A minibinder against endoribonuclease YbeY, one side chain at a time

The surface covered by this minibinder lay across strands, helices and loops of endoribonuclease YbeY from Gammaproteobacteria. It included a largely hydrophobic loop, a group of aromatic side chains, several acidic residues and a cluster of histidines. The binder had 63 residues, arranged as three helices and a short tail.

Target sequence: MVIRDLEVQRIIDSSLLPSDEELQFWVEKALVDYQQDTEILIRIVDTHEITDLNEQYRHKQGPTNILSFPFEVPEGIEGINLLGDLVVCAEVLQQEAIMQNKTLKDHWAHIIIHGILHLIGFDHGNEAEALEMEAKEVDLLHQLNIDNPYQEKEING

Starting binder sequence: MEHLNLKEYTPEQIAFYMFYYYRDLSLGEAHKTGIELMKKQGLSEEKIKEVKEEYMKYFKPKR

Every structure here, like every gain, loss or tie in binding, was computed rather than measured. Each mutant carried one substitution in the binder and was compared with the current lead, initially the starting design.

The first mutant, Y58M, replaced a tyrosine in the binder's third helix that rested against target F71. Computed binding went up, and the mutant became the current lead. Methionine touched the same residue, so the contacts alone did not explain the gain, though a flexible chain may have fitted against the ring more easily.

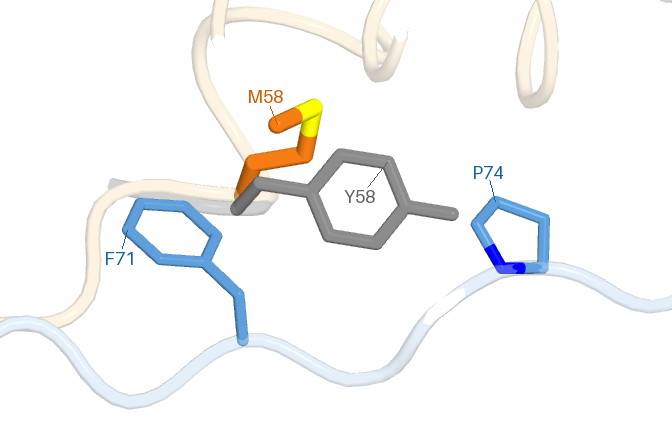
Y58M, with the old side chain in gray, the new one in orange, and target F71 and P74 in blue. In every panel, a dashed line is a polar contact in that particular model; the discussion ignores those that don't recur across predictions.

K62N changed a tail lysine that shared a backbone hydrogen bond with target S68, lay against H118 and formed a salt bridge with D123. Predicted binding was weaker, and lysine stayed. Asparagine preserved the first two interactions but lost target D123, suggesting that the length and positive charge of lysine mattered.

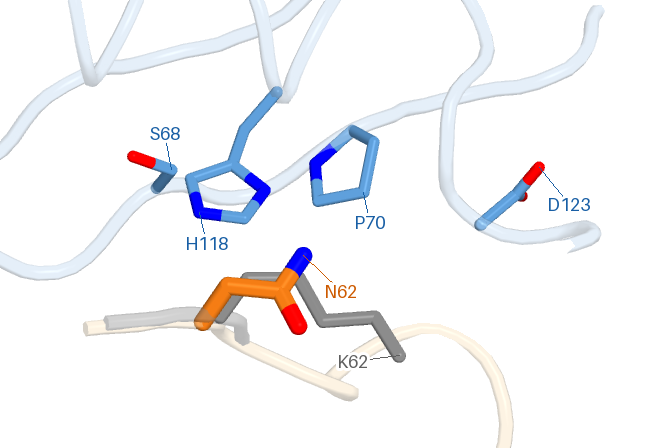
K62N beside target S68, P70, H118 and D123.

F16Y added a hydroxyl to a first-helix ring nestled among target V73, P74, I77, I80 and L82. The substitution was predicted to diminish binding and was dropped. The tyrosine could not be placed reliably, so one can only suppose that a polar group was unwelcome among such hydrophobic neighbors.

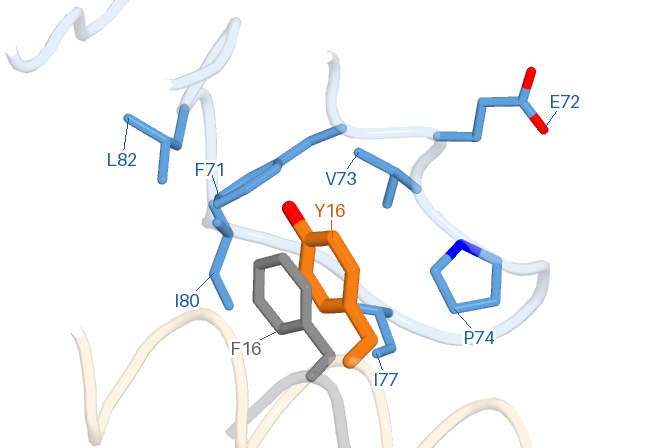
F16Y with target V73, P74, I77, I80 and L82.

R63E reversed the charge of the binder's terminal side chain. The arginine lay against the similarly charged target R58 and hydrogen-bonded to T64, while its backbone bonded to target H114, H118 and H124. Computed binding was about the same, and the lead stood. Glutamate kept those hydrogen bonds and made a salt bridge with target R58, which perhaps earned little at a chain end where water could compete.

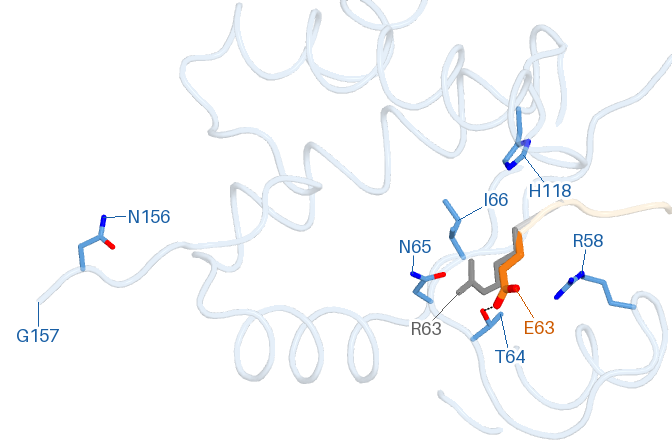
R63E near target R58, T64 and H118.

R63V put a small, nonpolar side chain in place of the same arginine beside target R58 and T64. Predicted binding hardly moved, so arginine remained. Valine lost the hydrogen bond to target T64 but retained the backbone bonds to the histidines, hinting that the side-chain bond was dispensable.

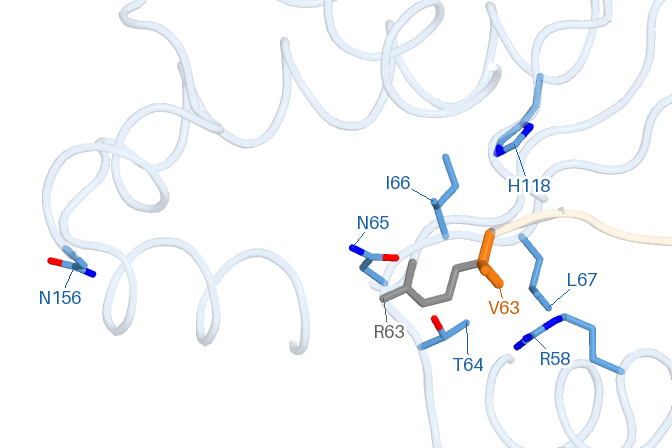
R63V alongside target R58, T64 and H118.

R63K exchanged the arginine next to target R58 and T64 for another basic residue. Computed binding stayed level, and the lead was unchanged. Lysine touched both residues without the hydrogen bond to T64, and its backbone still engaged the target histidines, an interaction that apparently needed no particular side chain.

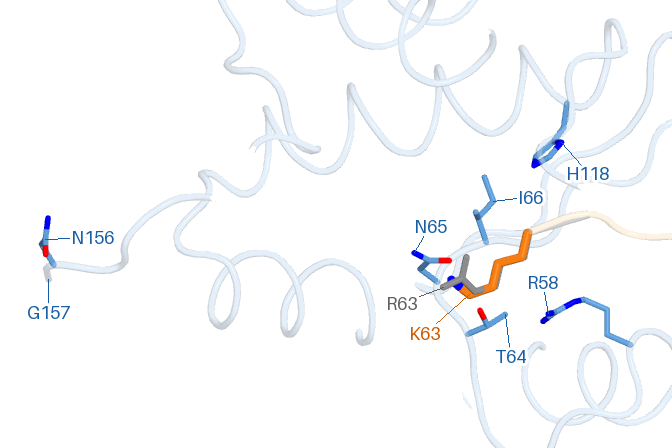
R63K with target R58, T64, N65 and H118.

F19I replaced a first-helix phenylalanine that contacted target F71, L82 and D85. Predicted binding was far stronger, and this mutant became the current lead. Isoleucine touched only target F71, while binder Y20 reached target L82 and the backbone of binder R23 gained a hydrogen bond to target Q9. Removing the bulky ring may have let neighboring residues settle closer.

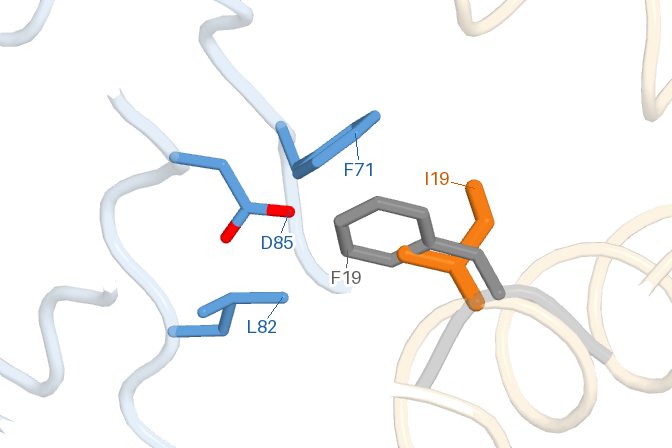
F19I facing target F71, L82 and D85.

On this background, R63N shortened the terminal residue that met target R58, T64 and the histidines. Computed binding changed little, and the substitution was not kept. Asparagine added hydrogen bonds to target N65 and the backbone of I66, but among the histidines it held only H114. The gains and losses may have cancelled.

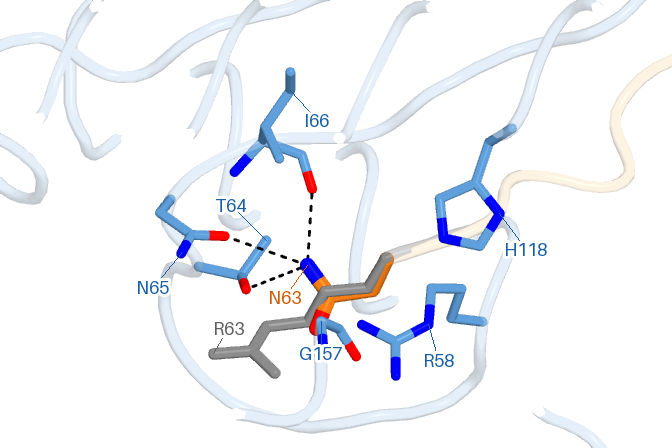
R63N among target R58, T64, N65 and I66.

I19V trimmed one carbon from the isoleucine lying against target F71. Predicted binding was essentially unchanged, and isoleucine stayed. Valine still reached F71, and binder Y17 picked up target I80. Either branched aliphatic residue seemed sufficient here.

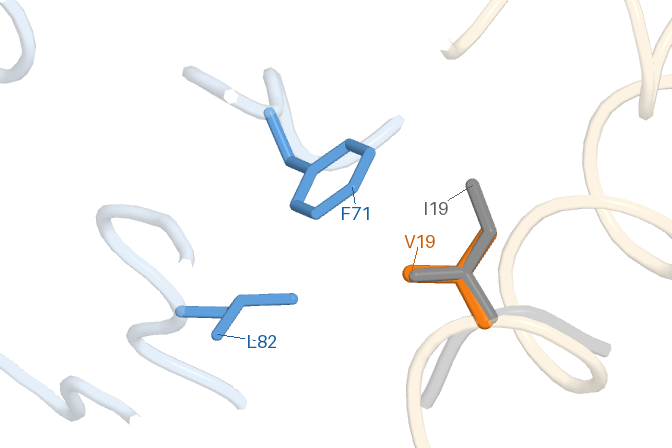
I19V next to target F71 and L82.

F59A removed a ring in the binder's tail that pressed against target Y57, F69 and F71. Computed binding went up sharply, making this the current lead. Alanine still touched target Y57 and F69. Elsewhere, binder R23 gained a salt bridge with target E7, and binder D24 hydrogen-bonded to target Q9, although it also approached the like charge of E7 and binder L27 lost target L53. The ring had perhaps crowded the aromatic patch and kept the binder from seating well.

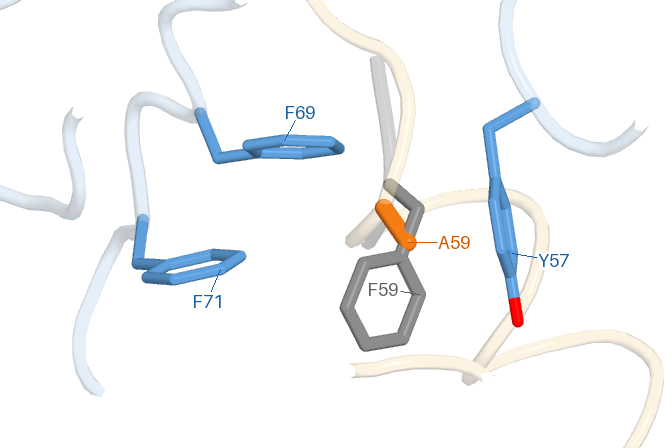
F59A against target Y57, F69 and F71.

R63N was then made in the new lead, where arginine touched target R58, hydrogen-bonded to T64 and N65, and held H118 and H124 through its backbone. Predicted binding was about equal, so arginine was retained. Asparagine added a bond to the backbone of target I66 and traded those histidines for H114, apparently an even exchange.

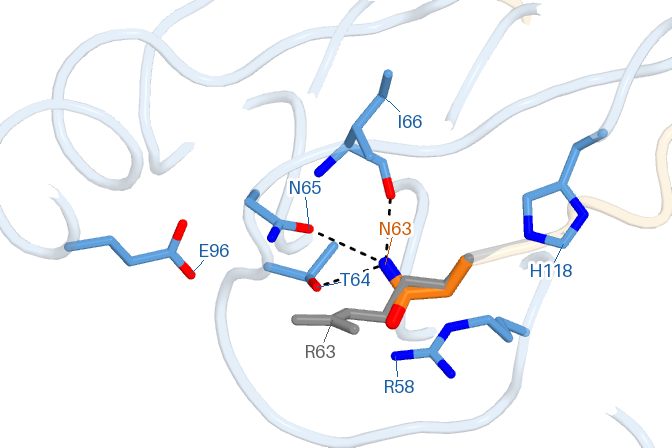
R63N with target R58, T64, N65, I66 and H118.

R23M changed the loop arginine that paired with target E7 and made a backbone hydrogen bond to Q9. It was predicted to diminish binding greatly and was discarded. Methionine lay against target E7 and L41 with neither polar interaction, and binder D24 lost its hydrogen bonds to target Q9 and R43. New contacts from binder L25 and L27 evidently could not replace this polar network.

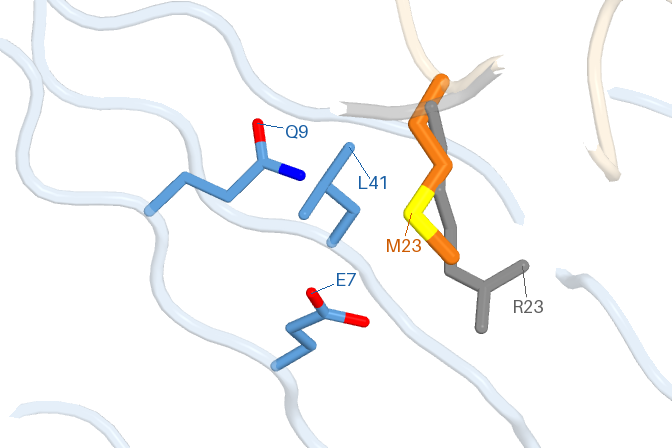
R23M near target E7, Q9 and L41.

R63W placed a large aromatic group where arginine met target R58, T64 and N65. Computed binding held steady, as did the lead. Tryptophan leaned on target R58 and bonded to H114, H118 and H124 through its backbone, but gave up the side-chain hydrogen bonds. Size seemed to matter as little as charge here.

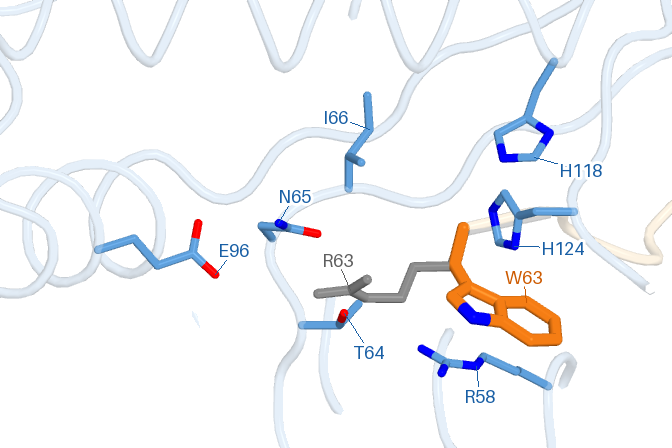
R63W beside target R58, T64, H118 and H124.

Y20S replaced a first-helix tyrosine that lay against target E39 and I80 and hydrogen-bonded to E39. Computed binding went down steeply, and tyrosine was kept. Serine only grazed target I80, and the salt bridge of binder R23 moved from target E7 to D85. Serine also has a hydroxyl, but the ring was probably needed to carry that group to E39 and to cover I80.

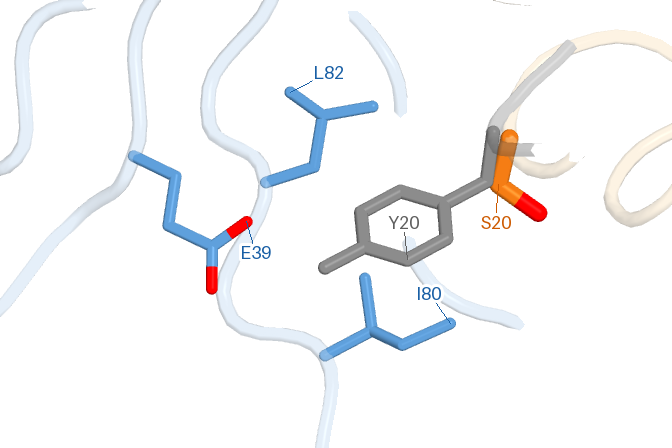
Y20S with target E39, I80 and L82.

A59Y put an aromatic ring where the binder's alanine touched target Y57 and F69. Predicted binding was much weaker, so alanine stayed. Tyrosine reached target F71 as well, but binder D24, S26 and L27 lost their respective contacts with target R43, E49 and F69. Both aromatic residues had now fared worse than alanine, supporting the idea that bulk here displaced other parts of the interface.

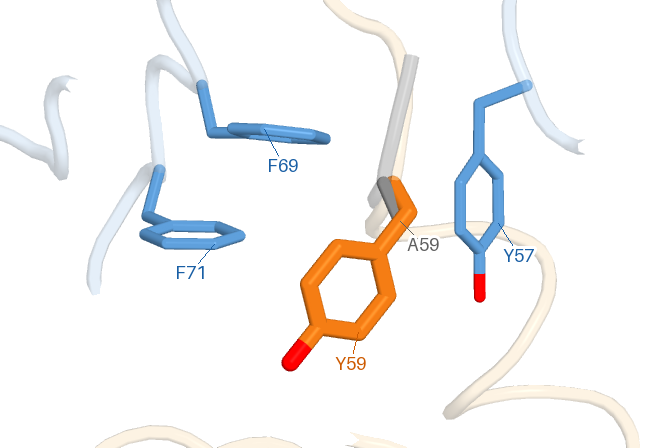
A59Y facing target Y57, F69 and F71.

L25I moved the branch point of a loop leucine that only brushed target R43. There was no appreciable change in computed binding, and leucine remained. Isoleucine was just as peripheral, which probably explained the tolerance. Binder R23 gained a salt bridge with target D85, while binder D24 lost its backbone bond to target R43.

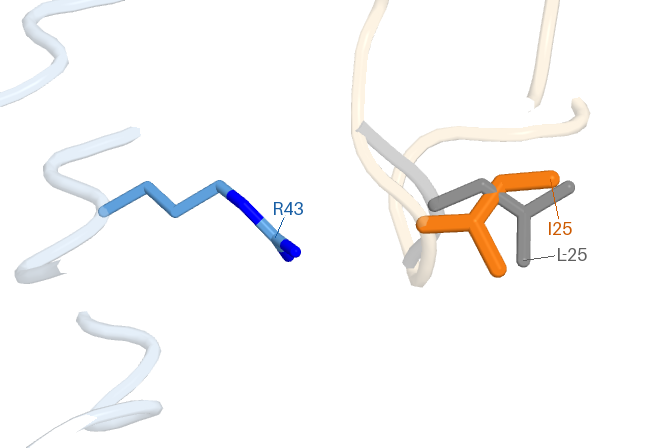
L25I next to target R43.

H31W enlarged a second-helix histidine in light contact with target Q56 and Y57. The substitution was predicted to diminish binding severely and was not carried forward. Tryptophan found no stable partner on the target. Binder S26 lost target E49 and binder Y55 lost target Y57, although binder F16 and L27 gained contacts. The larger ring may have disturbed how the helices sat on the target.

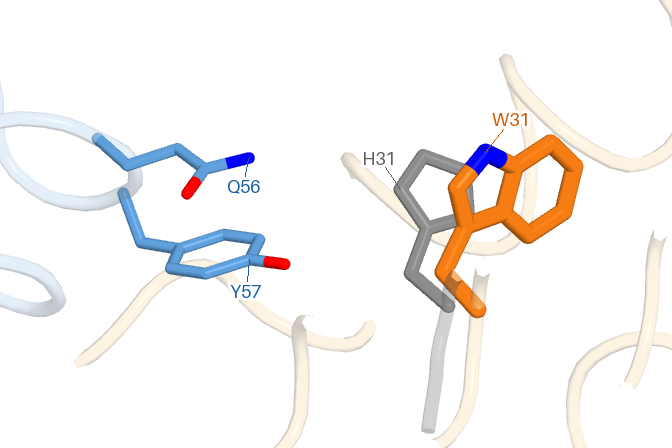
H31W alongside target Q56 and Y57.

L27I altered a second-helix leucine resting on target Y57 and F69. Predicted binding was much the same, and the lead was retained. Isoleucine kept both contacts and added target L53. Binder H31 gained a hydrogen bond to target Y57, but binder R23 lost its salt bridge with target E7, possibly offsetting the gains.

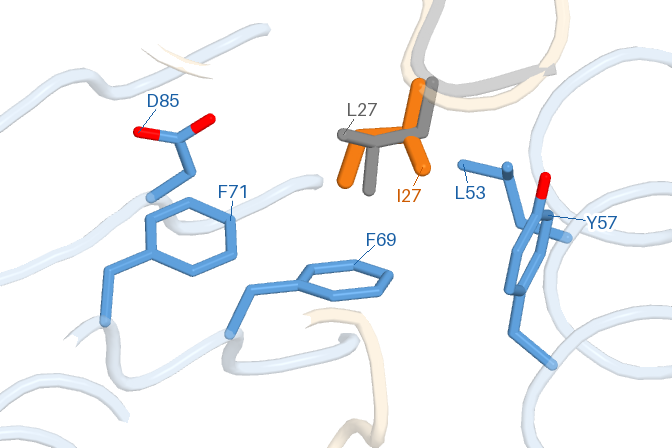
L27I among target L53, Y57 and F69.

The best design overall carried Y58M, F19I and F59A. Its predicted binding was far stronger than that of the start, and its interface was modelled with confidence.

Final binder sequence: MEHLNLKEYTPEQIAFYMIYYYRDLSLGEAHKTGIELMKKQGLSEEKIKEVKEEYMKMAKPKR

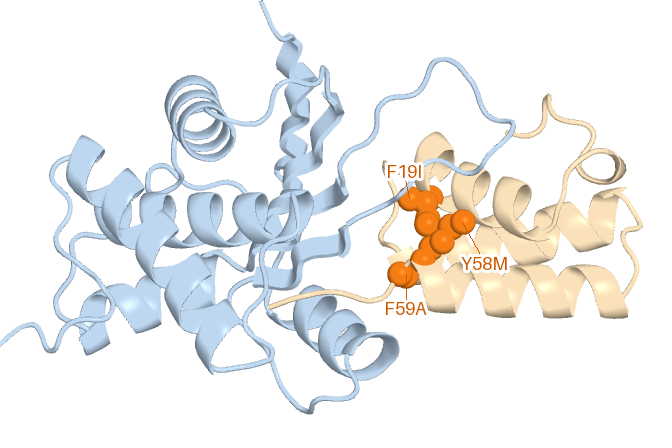
The whole final complex, with the target in pale blue, the binder in pale orange, and the side chains changed by F19I, Y58M and F59A as orange spheres.

Taken together, the predictions favored modest side chains against the aromatic patch of target Y57, F69 and F71. On the binder, that meant isoleucine or valine at 19, alanine at 59, methionine over tyrosine at 58, and leucine or isoleucine at 27. Rings were preferred elsewhere, with binder F16 against the hydrophobic loop and binder Y20 spanning target E39 and I80. Long, positive side chains were favored opposite acidic residues, binder R23 at target E7 and binder K62 at target D123.

Binder position 63 accepted every side chain tried, always keeping a backbone bond to the histidine cluster, and position 25 tolerated isoleucine. The computed results argued against aromatic bulk at binder positions 19 and 59, tryptophan at 31, a hydroxyl on the ring at 16, serine at 20, and loss of the basic side chain at 23 or 62. On this surface, a side chain that touched more of the target was often less favorable than one that appeared to let the rest of the binder fit.